How does a binder grip a surface made largely of loops, where acidic side chains, small polar residues and exposed backbone lie among scattered hydrophobic groups? Polar atoms that give up water need new partners, while nonpolar patches need a close fit. The target here is NirD, the small subunit of nitrite reductase from an unclassified Neptuniibacter, and the binder is a nanobody. Nothing has been measured: every structure and outcome comes from a predictive model.

Target sequence: MTTIDSNAEWIDLCSKNDLIPHSGVAAMHEGQQIALFYIPEYENEIFAVGNNDPFSGSNVLSRGLIGDLQGEPMVASPLYKQHFSLSSGACIEEPDVSVPVWPARFVDDQVQIML

Starting nanobody: QVQLVESGGGLVQAGGSLRLSCAVSGRIRANDIMGWFRQAPGKEREFVATIWLFNGRTLYADSVKGRFTISRDTAKNMVFLQMNSLKIEDTALYYCAVIEPGTPTRINRPSSVAYWGQGTQVTVSS

Predicted complex (target, then binder):
Amino acid sequence: MTTIDSNAEWIDLCSKNDLIPHSGVAAMHEGQQIALFYIPEYENEIFAVGNNDPFSGSNVLSRGLIGDLQGEPMVASPLYKQHFSLSSGACIEEPDVSVPVWPARFVDDQVQIML
Amino acid sequence: QVQLVESGGGLVQAGGSLRLSCAVSGRIRANDIMGWFRQAPGKEREFVATIWLFNGRTLYADSVKGRFTISRDTAKNMVFLQMNSLKIEDTALYYCAVIEPGTPTRINRPSSVAYWGQGTQVTVSS
Repeated sequence: MTTIDSNAEWIDLCSKNDLIPHSGVAAMHEGQQIALFYIPEYENEIFAVGNNDPFSGSNVLSRGLIGDLQGEPMVASPLYKQHFSLSSGACIEEPDVSVPVWPARFVDDQVQIML
Repeated sequence: QVQLVESGGGLVQAGGSLRLSCAVSGRIRANDIMGWFRQAPGKEREFVATIWLFNGRTLYADSVKGRFTISRDTAKNMVFLQMNSLKIEDTALYYCAVIEPGTPTRINRPSSVAYWGQGTQVTVSS
């Protein structure tokens, strides 16, 4: 169980086979683009954030450069270089800006997120 | 659909402490962000602190950093604000707030809040 306890439910989003280690892919759920990042070095391994870059308005975060800041996984937007925590969604350069984050996990061959 | 009930406000001497509580009922999502805002008489509602429910990460207004601590009890659907070293300038009506996921936003703005509590008064005397 994650550290989050809520009334949300887990849903299947895509196959684990759709993911590439150390890379992001975009998935769609009910009209929302979700950037999924598979990073096996972290205990959780899989992270889900909104794909929309709030500074450009473009759905590009899945194409961003993955990094690590003191053990916290990050993605840099490919357009404007702001960094977003894959754990919290917070923008490092402007901490009051956040992208959506969903808890994510692997179950069998499926990627699940918690809505 | 979401209801927020604050408690713990009151009158306190400068330099003192108070702990505010916010009980949350209704539908709360794992990735919701909760926080505290405050409004002094004649002023705009201003950001105090936020906490991400799923991982406990926090953000504070500069005016309260080091004195106030936001925390959560996800099992009880409660959020707290521990206020230490209170100053007369902290006198305000304190509101619990929920910011919903799915929209990139500036989480320290009242316009980003989806649900407000009724507020609890904190009055700091000299």

Residues are numbered sequentially along each chain, without an antibody numbering scheme. Each variant is built on and compared with the parent, the best design so far.

## Variant 1: Arg106Val

For this binder, Arg106Val is predicted to hinder binding. In the parent, this CDR3 arginine forms salt bridges with the target's Glu94 and Asp96 and packs against its Val97. With valine, the model finds no reliable placement for the nanobody. Losing a positive charge beside an acidic patch is the likely cause, and arginine stays.

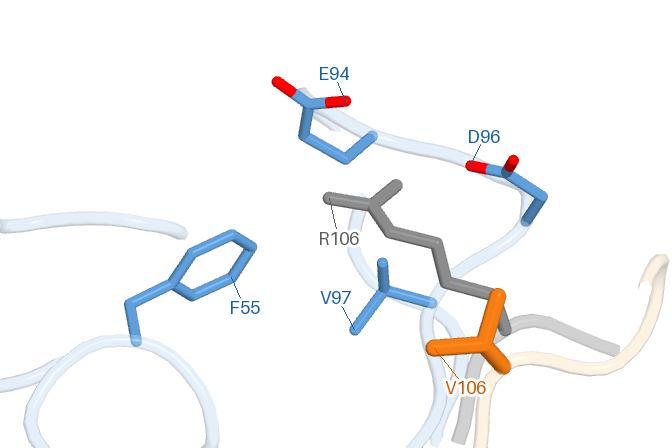
Arg106Val near target Glu94, Asp96 and Val97, with the old side chain gray, the new one orange and target residues blue. Each close-up shows one of several predicted models, with close polar atoms joined by dashes; the text follows the consensus of the predictions, so the two can differ.

## Variant 2: Asn31Met

The modelled interaction between the target and the Asn31Met variant is essentially unaffected. Asn31, in CDR1, rests against the target's Val101 and hydrogen-bonds to its backbone. Methionine instead lies against the target's Pro100 and Trp102. Nonpolar contact seems to compensate for the lost bond, and the parent is kept.

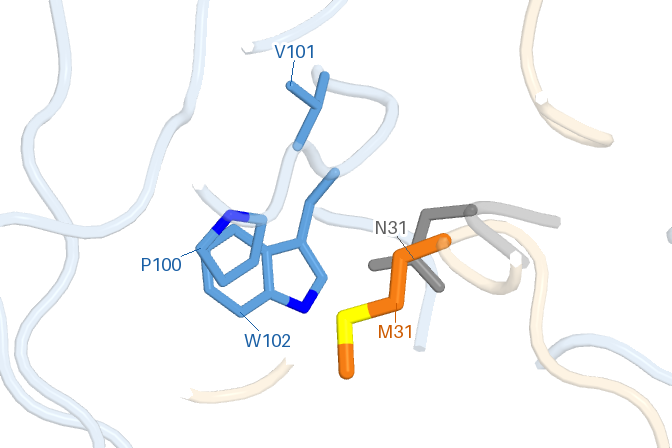
Asn31Met beside target Pro100, Val101 and Trp102.

## Variant 3: Arg106Phe

On this prediction, Arg106Phe would make binding weaker. Phenylalanine offers more bulk than valine but cannot pair with the target's Glu94 or Asp96 either, and the binding geometry again becomes uncertain. Together, the two variants suggest that hydrophobic surface cannot replace this charge. Arg106 remains.

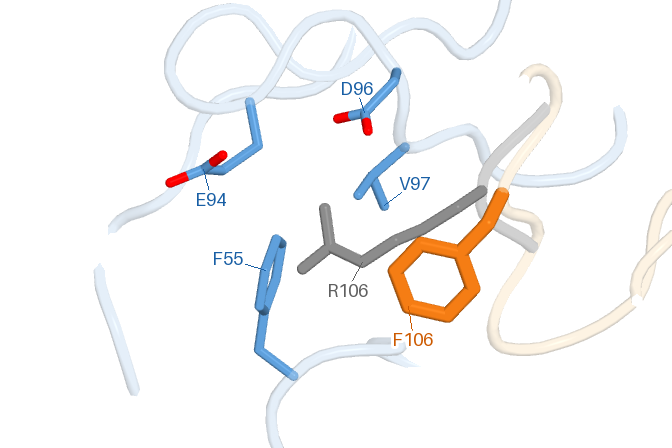
Arg106Phe near target Glu94, Asp96 and Val97.

## Variant 4: Ile107Val

Ile107Val is expected to help binding. Both residues at this CDR3 position pack against the target's Asp96 and make a backbone-to-backbone hydrogen bond with it, so local contacts do not explain the gain. Nearby, the binder's Thr103 meets target Asn52 and Pro54, while its Pro104 leaves Pro54 and its Asn55 loses a bond to the target's Ser87 backbone. The smaller side chain may let the loop settle differently. This variant becomes the parent.

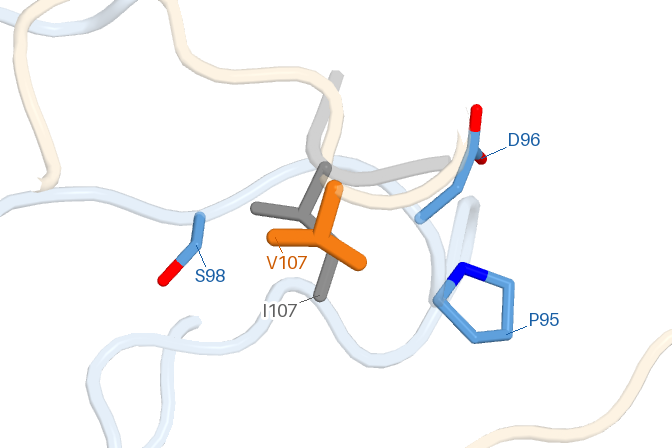
Ile107Val beside target Pro95, Asp96 and Ser98.

## Variant 5: Arg27Met

The predicted interaction of the Arg27Met variant with the target is about unchanged. Arg27, in CDR1, touches the target's Asn7 and hydrogen-bonds to the backbone of its Leu115. Methionine gives up that bond and packs against target Asp5 and Asn7, while the binder's Pro104 replaces Thr103 against target Pro54. The arginine's charge appears dispensable, but with nothing gained, the parent stands.

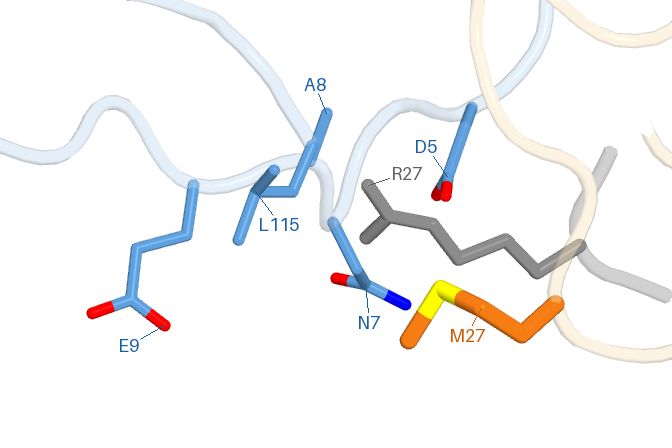
Arg27Met near target Asp5, Asn7 and Leu115.

## Variant 6: Phe54Ser + Arg57Tyr

According to the model, Phe54Ser + Arg57Tyr would make binding much stronger. Both positions lie in CDR2. Phe54 packs against the target's Ser87, Val101 and Pro103, whereas serine hydrogen-bonds to the Ser87 backbone. Arg57 lies against target Ser88 and Ala90, and tyrosine keeps only Ala90. Elsewhere, the binder's Ala30 and Thr103 lose their packing, and its Pro104 returns to target Pro54.

A small hydrogen-bonding residue may suit this polar loop better than a bulky ring, but neither substitution is tested alone, so the credit belongs to the pair. Both are carried forward.

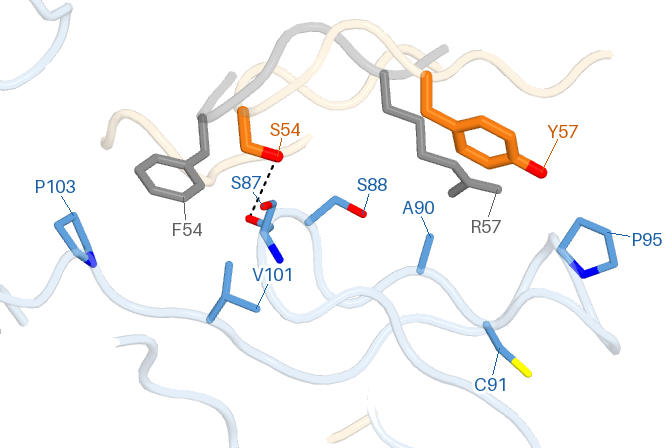
Phe54Ser + Arg57Tyr with target Ser87, Ser88, Ala90, Val101 and Pro103.

## Variant 7: Gly102Val

For this binder, Gly102Val helps predicted binding. The backbone at this CDR3 position hydrogen-bonds to the target's Gln32 before and after, and no new contact accounts for the improvement. Valine permits fewer backbone conformations than glycine, so it may steady the loop in a useful shape. Val102 joins the parent.

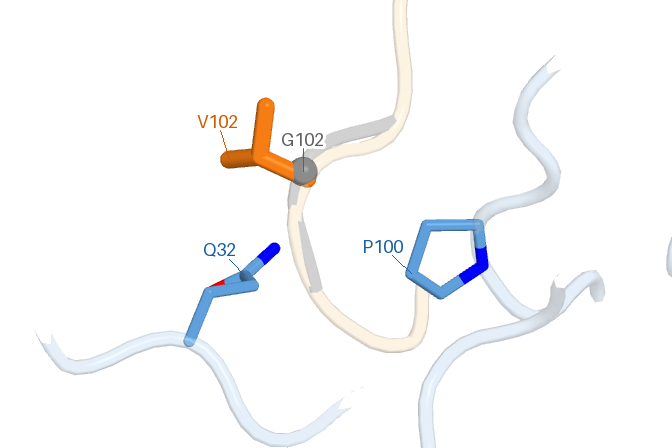
Gly102Val near target Gln32 and Pro100.

## Variant 8: Thr105Arg

The computed interaction between the target and the Thr105Arg variant suffers badly. The backbone hydrogen bond from this CDR3 position to the target's Ser98 survives. However, the binder's Pro101 loses contact with target Pro100, and its Pro104 with target Asn52. Exchanging a compact, branched residue for a long, charged one may disturb how the loop sits. Threonine is retained.

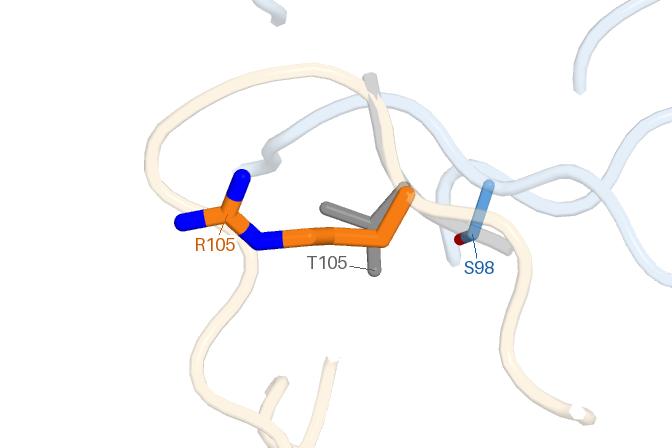
Thr105Arg beside target Ser98.

## Variant 9: Pro104Tyr

On this prediction, Pro104Tyr would weaken binding. Pro104, in CDR3, fits against the target's Asn52 and Pro54. Tyrosine keeps Pro54 and trades Asn52 for Val99, and the nanobody shifts, bringing its Ile28 onto target Ile4 and its Asn55 onto target Ser87. These new contacts apparently do not make up for losing proline's compact fit or rigidity, so the parent is unchanged.

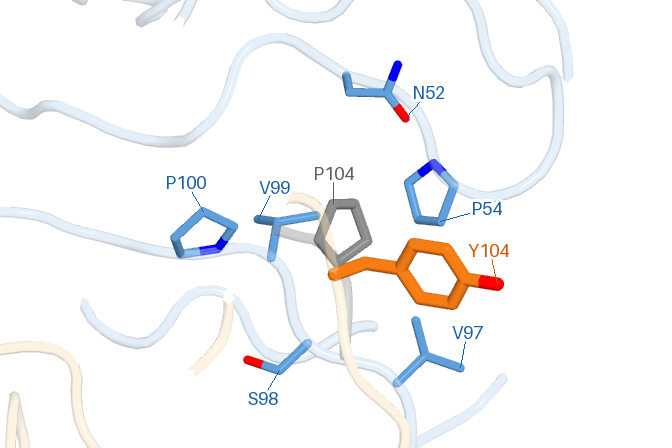
Pro104Tyr near target Asn52, Pro54 and Val99.

## Variant 10: Tyr57Trp

Tyr57Trp is predicted to help binding. Tyrosine at this CDR2 position packs only against the target's Ala90, while tryptophan also reaches Glu72, Met74, Ser85 and Ile92. Its broader ring plausibly covers this partly hydrophobic patch better than tyrosine does. The variant becomes the new parent.

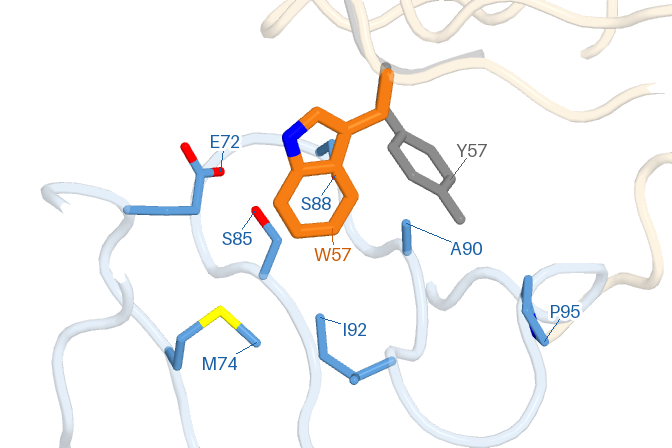
Tyr57Trp with target Glu72, Met74, Ser85, Ala90 and Ile92.

## Variant 11: Asn31Met

In the current parent, the modelled interaction is unaffected by Asn31Met. Asparagine hydrogen-bonds to the target's Val101 backbone and packs against Val101 and Pro103. Methionine keeps that packing, adds target Trp102 and forfeits the bond. The trade looks even in this background too, and Asn31 stays.

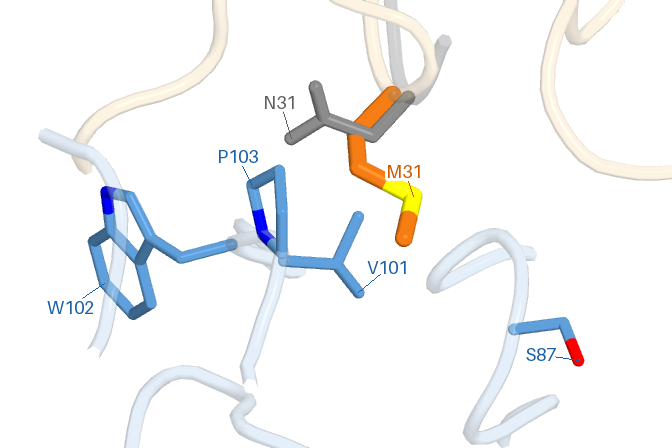
Asn31Met beside target Val101, Trp102 and Pro103.

## Variant 12: Asn55Ser

Asn55Ser would be expected to make binding weaker. Asn55, in CDR2, now hydrogen-bonds to the target's Glu72 and Ser88 and packs against Glu72. The shorter serine only grazes Ser88, and the binder's Trp57 loses contact with target Glu72, Ser85 and Ile92. Asparagine's reach may serve both its own bonds and the seating of its neighbour, and it is kept.

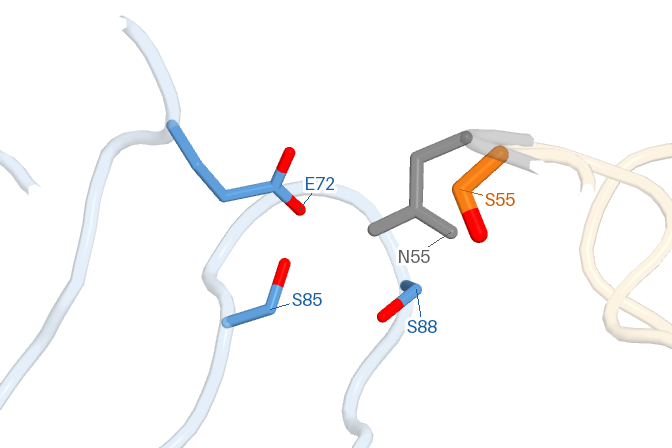
Asn55Ser near target Glu72, Ser85 and Ser88.

## Variant 13: Asn55Tyr

For this binder, Asn55Tyr hinders binding in the model. Tyrosine still packs against and hydrogen-bonds to the target's Glu72, but the bond to Ser88 disappears, and the binder's Trp57 loses target Ser85. Reaching Glu72 is evidently not enough, perhaps because the ring fits this space less well than a small amide. The parent stands.

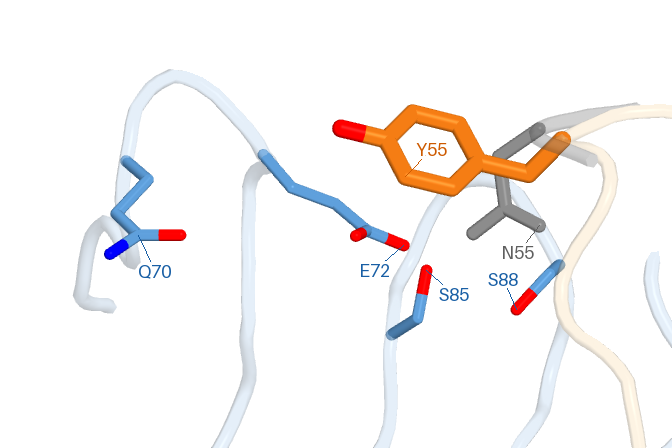
Asn55Tyr near target Glu72, Ser85 and Ser88.

## Variant 14: Trp57Ser

The predicted interaction between the target and the Trp57Ser variant is about the same as the parent's. Yet serine makes no lasting contact with the patch that tryptophan covers, and the binder's Asn55 loses its packing on target Glu72 and its bond to target Ser88. The contacts do not explain this tolerance. It cautions against treating either the ring's packing or the Ser88 bond as essential. With no improvement, Trp57 remains.

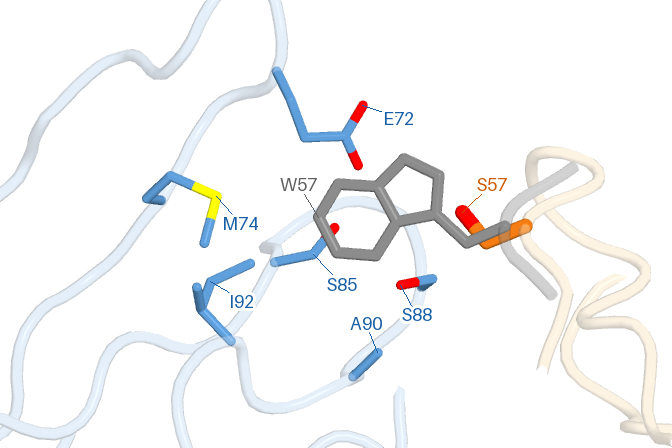
Trp57Ser with target Glu72, Met74, Ser85, Ala90 and Ile92.

## Variant 15: Arg29Lys + Asn55Asp

On this prediction, Arg29Lys + Asn55Asp would make binding far weaker. In CDR1, Arg29 hydrogen-bonds to the target's Leu115 backbone, whereas lysine merely brushes that residue. Asp55 hydrogen-bonds to and packs against target Ser88 but puts a negative charge close to target Glu72, and the binder's Trp57 loses target Ser85. Repulsion and the lost backbone bond could both contribute, and their effects cannot be separated. Neither substitution is kept.

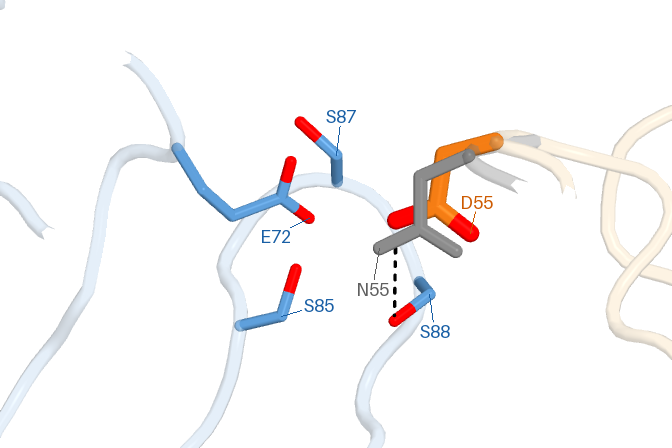
Asn55Asp near target Glu72, Ser85, Ser87 and Ser88.

## The resulting design

The best design is variant 10, which differs from the start by Phe54Ser + Arg57Trp + Gly102Val + Ile107Val. Its predicted binding is far better than that of the starting nanobody, and its interface is modelled with confidence.

Final nanobody: QVQLVESGGGLVQAGGSLRLSCAVSGRIRANDIMGWFRQAPGKEREFVATIWLSNGWTLYADSVKGRFTISRDTAKNMVFLQMNSLKIEDTALYYCAVIEPVTPTRVNRPSSVAYWGQGTQVTVSS

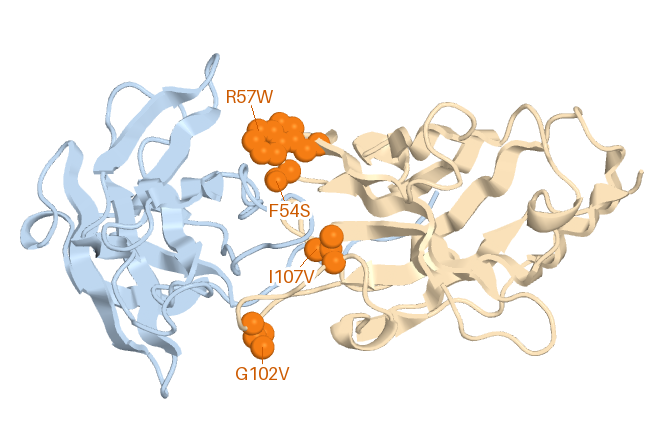
The whole final complex, with the target pale blue, the binder pale orange and the side chains that differ from the start as orange spheres.

## What this target wants

The predictions favor a CDR3 that runs along the target's Asp96 to Ser98, held by backbone hydrogen bonds from binder positions 105 and 107, with Arg106 pairing with target Asp96. Around that arginine they favor compact residues that restrain the backbone: Val102, Pro104, Thr105 and Val107. Hydrophobic replacements at 106, tyrosine at 104 and arginine at 105 are best avoided.

In CDR2, they favor Ser54 bonding to the target's Ser87 backbone, though its benefit is seen only together with a change at 57. Position 55 prefers a neutral amide facing target Glu72 and Ser88. Serine and tyrosine do less well there, and an acid is suspect. At 57, tryptophan beats tyrosine, but serine does about as well as tryptophan, so bulk is optional.

CDR1 appears more permissive, accepting methionine at 27 or 31 without gain, although keeping Arg29 for the target's Leu115 backbone is prudent. Overall, the predictions favor matched charges and well-seated loops over simply adding contact surface.